# Minibinder edits against a Paraburkholderia surface antigen domain-containing protein

The target is a surface antigen domain-containing protein from Paraburkholderia, possibly just one domain of it.

Target sequence: MLKSPRILSGLAAAFLLSAGSAAQAANLGFLNDTPASWMTPADYKSLASAVRDSIANKSDGETSNWNNDGLRNPVKMEATITPNKTQKDGDKTCRDSEVVVTAKGQSMTLRPQFCRVGSGAWVYQKKH

Starting binder: QEDDHDYIEFEYKPKDGPYRIFIDLDKRTAIVYDNKNSSEEYELDDKQYRKYRNFAKILFRAIQ

The two are predicted to dock like this:
């Protein structure tokens, strides 16, 4: 329905009124109820380690399982991590990782890309 | 060369259908696409911004 117009971010800025006057923050309440929103820093670090291990050691299509058992978060978190789309161009290798995080019956899928040169570190690639 | 922003892009699957969500950590905004490809852009509050920034920082970038 009615908008909570953040299209005004660019332009509507031009128009408006922008931001300040509407109650837009309430329209993002669901961002407080995603698996990412329920993770702790310990969960993030553990999952990040699992993602790096997968990118370094697993074949395309080979799924790893992760969970946050033992990390003192009352919300049970689980994830699957699957590398894919491995591409090589000379000494540079890039891979995608499909990460599906599940908690409380909700799921979130992320698809970061990492690249390395030779045997160097895997570096996350920013999106445009 | 276009903008090189810190984004998180993800699909979120609640009961009522999938959403594609783009969180722009530089602008502190989120664009939400629903299952009919309609979109709305929203500002993140401070708590949301810190949570998703930490999520992205730790998960994708701090491990170099």
């Amino acid at each position: 329905m009615l908008k909570s117009p953040r299209i005004l971010s660019g332009l509507a800025a031009a128009f408006l009124l922008s931001a300040g006057s509407a109650a837009q923050a309430a329209n993002l309440g669901f961002l407080n109820d995603t698996p990412a929103s329920w993770m702790t820093p310990a969960d993030y670090k553990s999952l990040a380690s699992a993602v790096r291990d997968s990118i370094a050691n697993k074949s395309d299509g080979e799924t790893s399982n992760w969970n946050n058992d033992g990390l003192r978060n009352p919300v049970k978190m689980e994830a699957t991590i699957t590398p894919n789309k491995t591409q090589k161009d000379g000494d540079k290798t890039c891979r995608d990782s499909e990460v599906v995080v599940t908690a409380k019956g909700q799921s979130m899928t992320l698809r970061p890309q990492f690249c390395r040169v030779g045997s160097g570190a895997w570096v996350y690639q920013k999106k445009h | 060369q276009e903008d090189d922003h810190d984004y998180i892009e993800f699909e979120y699957k609640p009961k009522d259908g999938p959403y594609r969500i783009f969180i722009d950590l530089d602008k502190r905004t989120a664009i939400v696409y629903d299952n009919k490809n309609s979109s709305e852009e929203y500002e993140l509050d401070d708590k949301q911004y810190r949570k998703y920034r930490n999520f992205a920082k730790i998960l994708f970038r701090a491990i170099q």

All structures and binding effects described here are predicted by computation rather than measured in a laboratory.

## Glutamine in place of Asp6, leucine in place of Lys51

This mutant's predicted affinity is about the same as the starting binder's. Position 6, in the binder's N-terminal loop, only grazes the target with either side chain. In the helix, Leu51 keeps lysine's contact with target Ser37 but cannot replace its hydrogen bond to the target's Met39 backbone. The starting binder remains the running best.

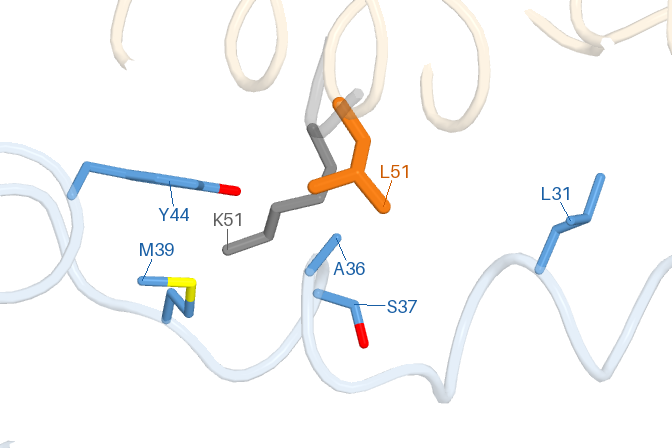
Leucine in place of Lys51 near target Ala36, Ser37 and Met39, with the old side chain gray, the new one orange and target residues blue. Each close-up shows one of several predicted models, with close polar atoms joined by dashes; the text counts only contacts that most of the models share.

## Phenylalanine in place of Tyr42, leucine in place of Gln48

Together these edits leave predicted affinity essentially unchanged, and neither is kept. Phe42, in the fourth strand, rests against target Asn27 and Leu28 as tyrosine does. Helix residue 48 trades a hydrogen bond to the target's Leu28 backbone for nonpolar contact with Leu28 and Leu31, perhaps an even exchange.

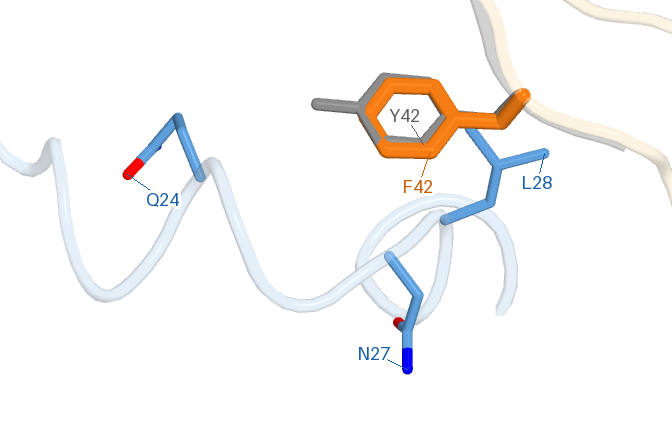
Phenylalanine in place of Tyr42 beside target Asn27 and Leu28, with the old binder laid onto the new pose.

## Serine in place of Leu44, leucine in place of Ile63

The pair is expected to hurt and is dropped. In the running best, loop residue Leu44 only brushes target Leu28 and Leu31, while Ile63 sits against target Ala48 and Arg52. The mutant has no reliable modelled placement, so contacts cannot show which edit matters.

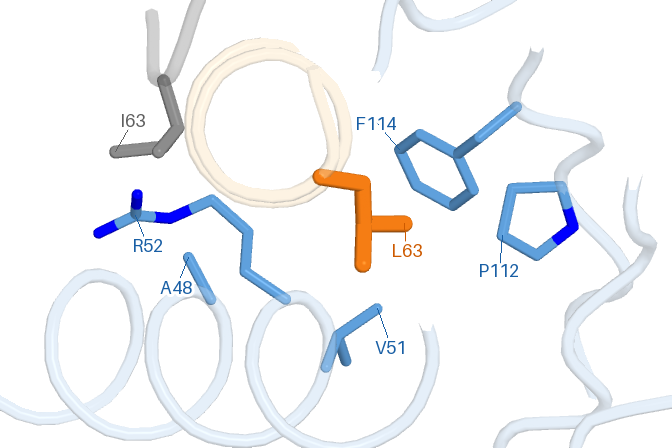
Leucine in place of Ile63 near target Ala48, Val51 and Arg52, with the mutant laid onto the earlier design's pose.

## Proline in place of Asp6, asparagine in place of Tyr7

Predicted affinity is higher, and this mutant becomes the running best. Before, Asp6 hardly reaches target Lys126 and Tyr7 leans on target Lys127. Now Pro6 lies against target Tyr124, while Asn7 touches Lys126 and hydrogen-bonds with Tyr124 and Lys127. Binder Asp4 and His5 also engage Lys126, through a salt bridge and a backbone hydrogen bond respectively. Proline's rigidity and asparagine's polarity may together settle the loop along the target's C-terminal tail.

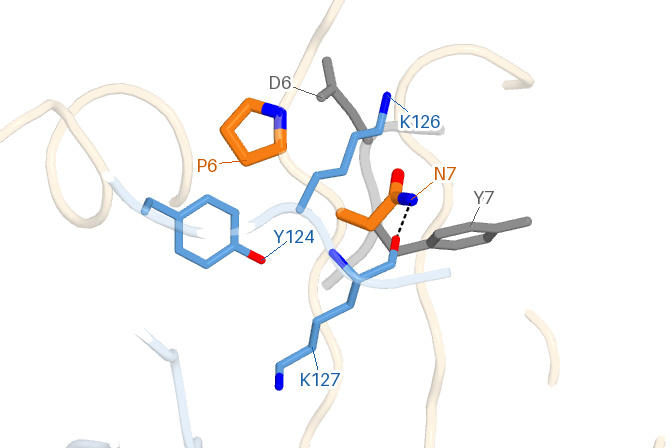
Proline in place of Asp6 and asparagine in place of Tyr7, beside target Tyr124, Lys126 and Lys127.

## Threonine in place of Phe60, phenylalanine in place of Ile63

These helix edits are expected to hurt badly, and both are discarded. Phe60 covers target Pro112 and Tyr124, whereas the small Thr60 meets only target Lys126. Phe63 spreads beyond isoleucine's contacts with target Arg52 and Phe114, reaching the site Phe60 has vacated. The binder shifts and its N-terminal loop loses bonds to the tail, suggesting that the relocated ring is a poor substitute.

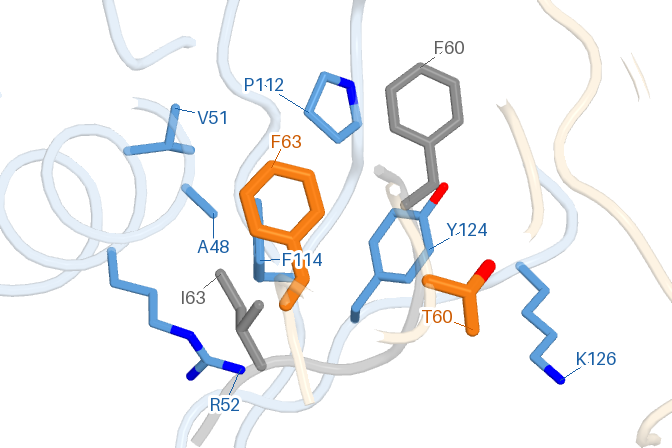
Threonine in place of Phe60 and phenylalanine in place of Ile63 near target Pro112, Phe114 and Tyr124, with the old binder laid onto the new pose.

## Leucine in place of Phe10, leucine in place of Ile63

Here predicted affinity is lower, so the running best stands. In the first strand, Phe10 touches target Met108 and Leu110, but Leu10 reaches only Met108. Leu63 retains target Arg52 and Phe114 and adds Val51. Thinner packing at position 10 may contribute, as may bonds lost between the binder's loop and the target's tail.

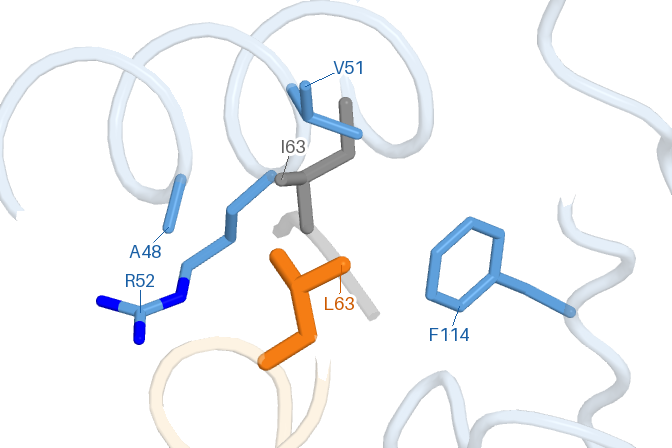
Leucine in place of Ile63 near target Val51, Arg52 and Phe114, with the old binder laid onto the new pose.

## Isoleucine in place of Phe10, leucine in place of Ala62

The combination is expected to help, and it becomes the running best. Ile10 preserves phenylalanine's contacts with target Met108 and Leu110, and its beta-branched shape suits a strand. Ala62 has no lasting target contact, whereas Leu62 reaches target Tyr44 and Lys45 and hydrogen-bonds through its backbone to target Arg52. Either edit, or both, could supply the gain.

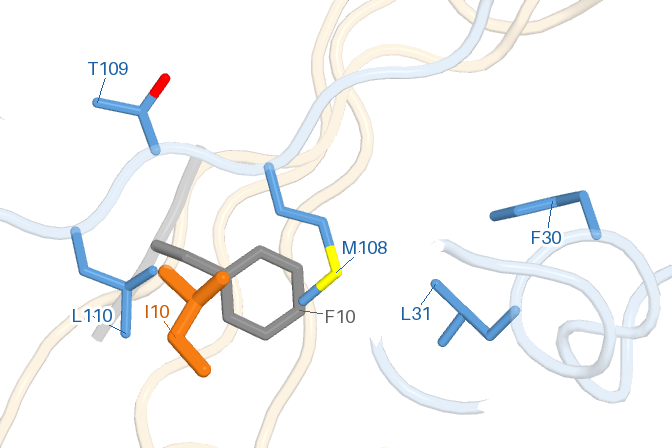
Isoleucine in place of Phe10, near target Met108 and Leu110.

## Aspartate in place of Pro6, leucine in place of Gln48

This mutant has lower predicted affinity and is set aside. Leu48 extends glutamine's contact with target Leu28 to Leu31 and Asn32. Asp6, however, largely gives up proline's contact with target Tyr124, and binder Asn7 loses its backbone hydrogen bond to that residue. Since Leu48 appeared earlier in a neutral pair, losing proline is the likelier cause.

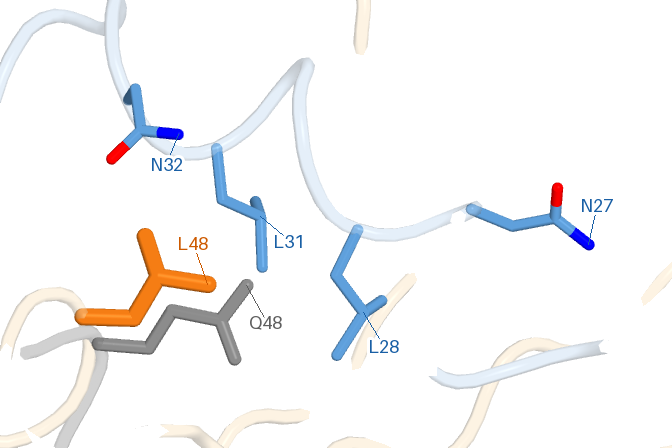
Leucine in place of Gln48, beside target Leu28, Leu31 and Asn32.

## Glycine in place of Ile58, arginine in place of Phe60

Predicted affinity is much lower, and the edits are rejected. Gly58 loses isoleucine's contact with target Tyr44, and glycine tends to destabilize helices. Arg60 keeps target Tyr124 but abandons Leu110 and Pro112, a nonpolar patch poorly suited to a charge. The binder shifts, as it did in the previous mutant lacking Phe60, though both edits may contribute.

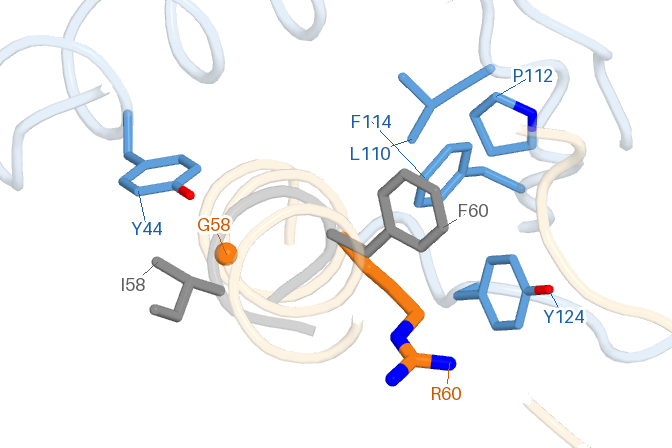
Glycine in place of Ile58 and arginine in place of Phe60, near target Tyr44, Leu110, Pro112 and Tyr124.

## Valine in place of Ile63

On its own, this edit is expected to hurt, so isoleucine stays. The shorter valine still touches target Ala48, Val51 and Phe114 and keeps the backbone hydrogen bond to target Arg52, so local contacts do not explain the loss. Farther away, binder Asn7 loses its hydrogen bonds to the target's tail.

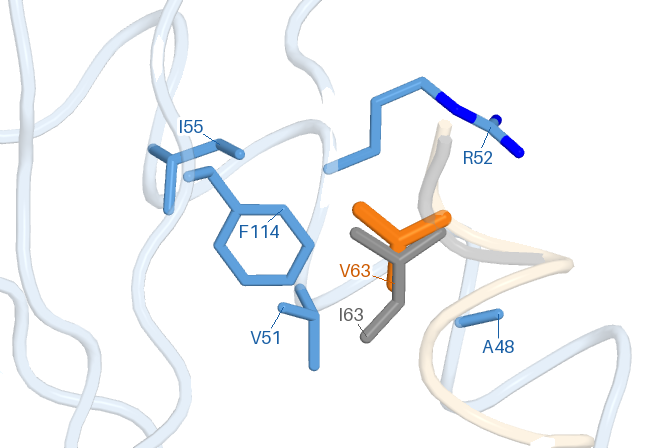
Valine in place of Ile63, near target Ala48, Val51, Arg52 and Phe114.

## Aspartate in place of Tyr12

With this edit predicted affinity is higher, giving a new running best. Tyr12, in the first strand, contacts target Phe30, Leu31 and Thr34 and hydrogen-bonds to Gln106. Asp12 gives up the nonpolar partners but hydrogen-bonds to both Thr34 and Gln106, while binder Ile21 gains contact with Leu31. A compact hydrogen-bond acceptor seems to suit these polar neighbors better than a bulky ring.

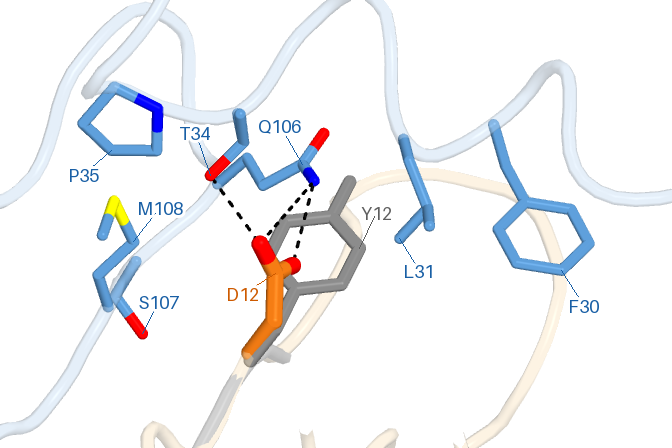
Aspartate in place of Tyr12, near target Phe30, Leu31, Thr34 and Gln106.

## Threonine in place of Glu41

The edit is expected to hurt severely and is not kept. Neither side chain at this fourth-strand position makes a persistent target contact, so the cause is unclear. Binder His5 and Asn7 lose hydrogen bonds to the target's tail, hinting at an indirect effect.

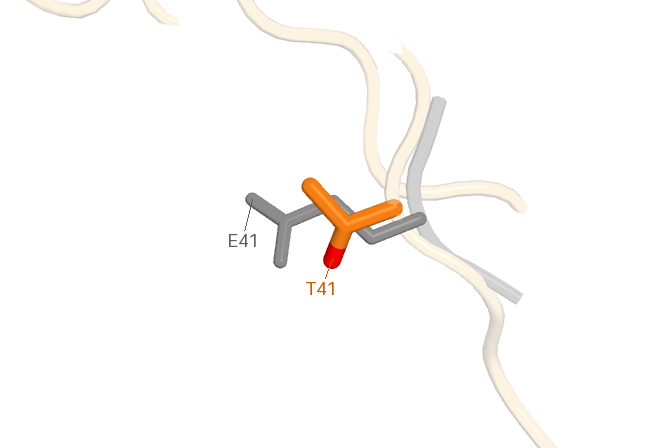
Threonine in place of Glu41, with no target residue close enough to be drawn.

## Aspartate in place of Leu59, valine in place of Ile63

Predicted affinity is far lower, and the running best is retained. Leu59 normally lies against target Leu47 and Ala48, next to Ile63's site, but the mutant cannot be placed with confidence. Val63 alone did less harm and still gave a defined complex, which suggests that a charge at position 59 fits this nonpolar surface badly.

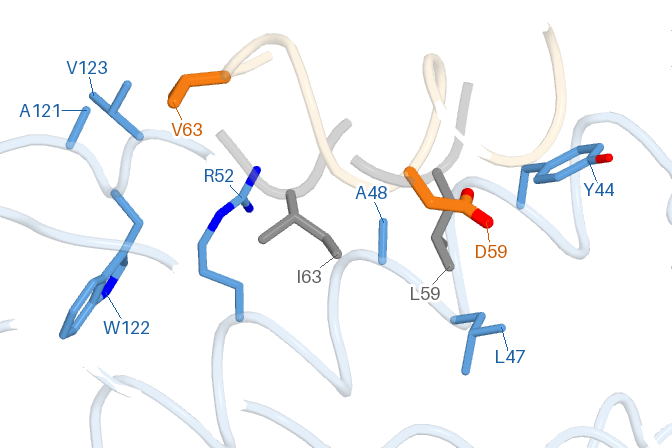
Aspartate in place of Leu59 and valine in place of Ile63 near target Leu47, Ala48 and Arg52, with the mutant laid onto the earlier design's pose.

## Threonine in place of Glu41, leucine in place of Lys51

This pair is expected to hurt greatly and is discarded. Position 41 again stays clear of the target. Leu51 touches target Asn32, Ala36 and Ser37 but loses lysine's hydrogen bonds to target Leu31, Asn32 and Ser37. Because Thr41 alone causes a large drop, leucine's own cost is uncertain.

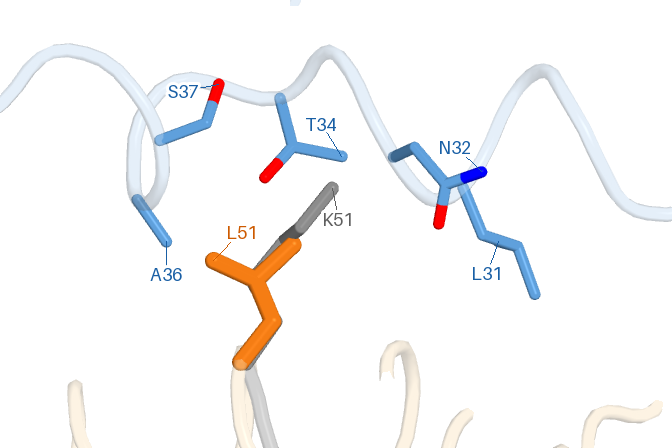
Leucine in place of Lys51, beside target Leu31, Asn32, Ala36 and Ser37.

## Valine in place of Ile21, valine in place of Ala56

Predicted affinity comes out lower, and neither edit is carried forward. In the second strand, Ile21 spans target Phe30 and Leu31, while Val21 reaches only Phe30. Position 56 skims target Leu110 either way, and valine is less favorable than alanine in a helix. Both may contribute, and the binder's loop also loses contacts with the target's tail.

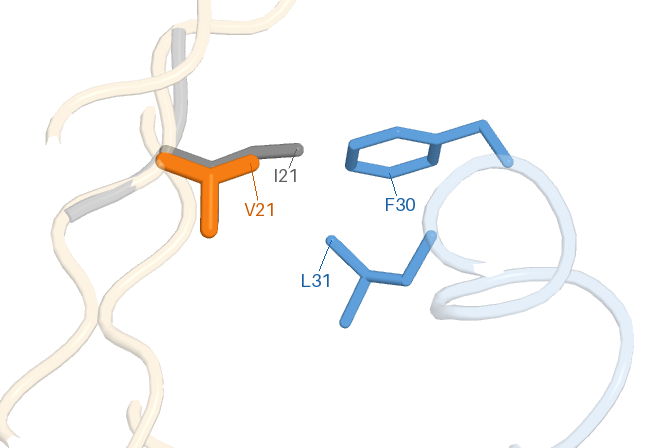
Valine in place of Ile21, near target Phe30 and Leu31.

## Glutamate in place of Asp3, arginine in place of Ile58

Together the edits are expected to hurt, so the running best is unchanged. Loop position 3 has no stable target contact with either acid, and Arg58 meets target Tyr44 just as isoleucine does. These contacts leave the drop unexplained, although binder Asp4, His5 and Asn7 all lose bonds to the target's tail.

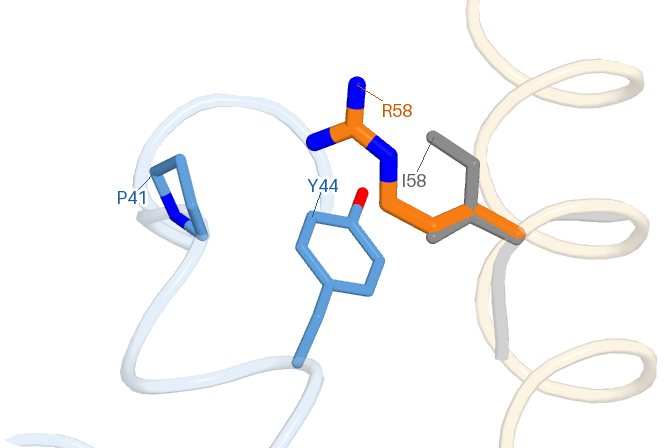
Arginine in place of Ile58, near target Pro41 and Tyr44.

## The final design and what the target wants

The best design overall carries Pro6, Asn7, Ile10, Asp12 and Leu62. Its predicted affinity is much higher than the starting binder's, and its interface is modelled with confidence.

Final binder: QEDDHPNIEIEDKPKDGPYRIFIDLDKRTAIVYDNKNSSEEYELDDKQYRKYRNFAKILFRLIQ

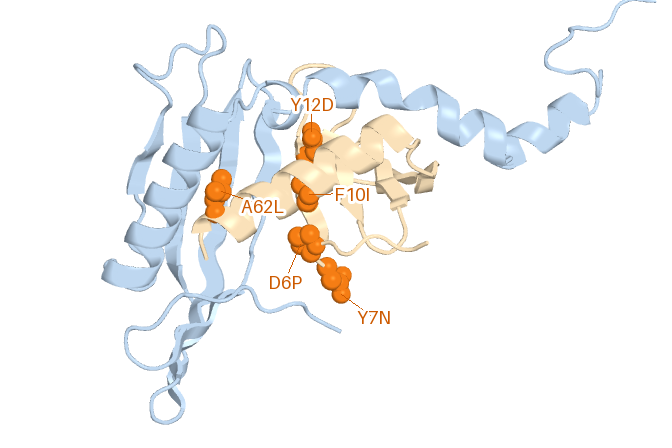
The whole final complex, with the target pale blue, the binder pale orange and side chains that differ from the start as orange spheres.

The predictions favor a nonpolar helix face. Binder Phe55, Ile58, Leu59, Leu62 and Ile63 cover the target helix running from Tyr44 to Arg52, while the aromatic Phe60 covers target Leu110, Pro112, Phe114 and Tyr124. Binder Ile21 supplies further nonpolar contact at target Phe30 and Leu31.

In the first strand, they favor nonpolar Ile10 against target Met108 and Leu110, and small, polar Asp12 by target Thr34 and Gln106. Binder Glu11 and Lys13 pair through their backbones with target Thr109 and Ser107. In the loop, acidic Asp4, rigid Pro6 and polar Asn7 hold the target's tail, a grip that weakens in many mutants with lower predicted affinity.

The predictions argue against valine at binder position 63 and against threonine at 41, despite its distance from the target. Less certainly, since these edits come in pairs, they disfavor charges at 58, 59 or 60, small residues at 58 or 60, leucine or phenylalanine at 63, and a shorter side chain at 21.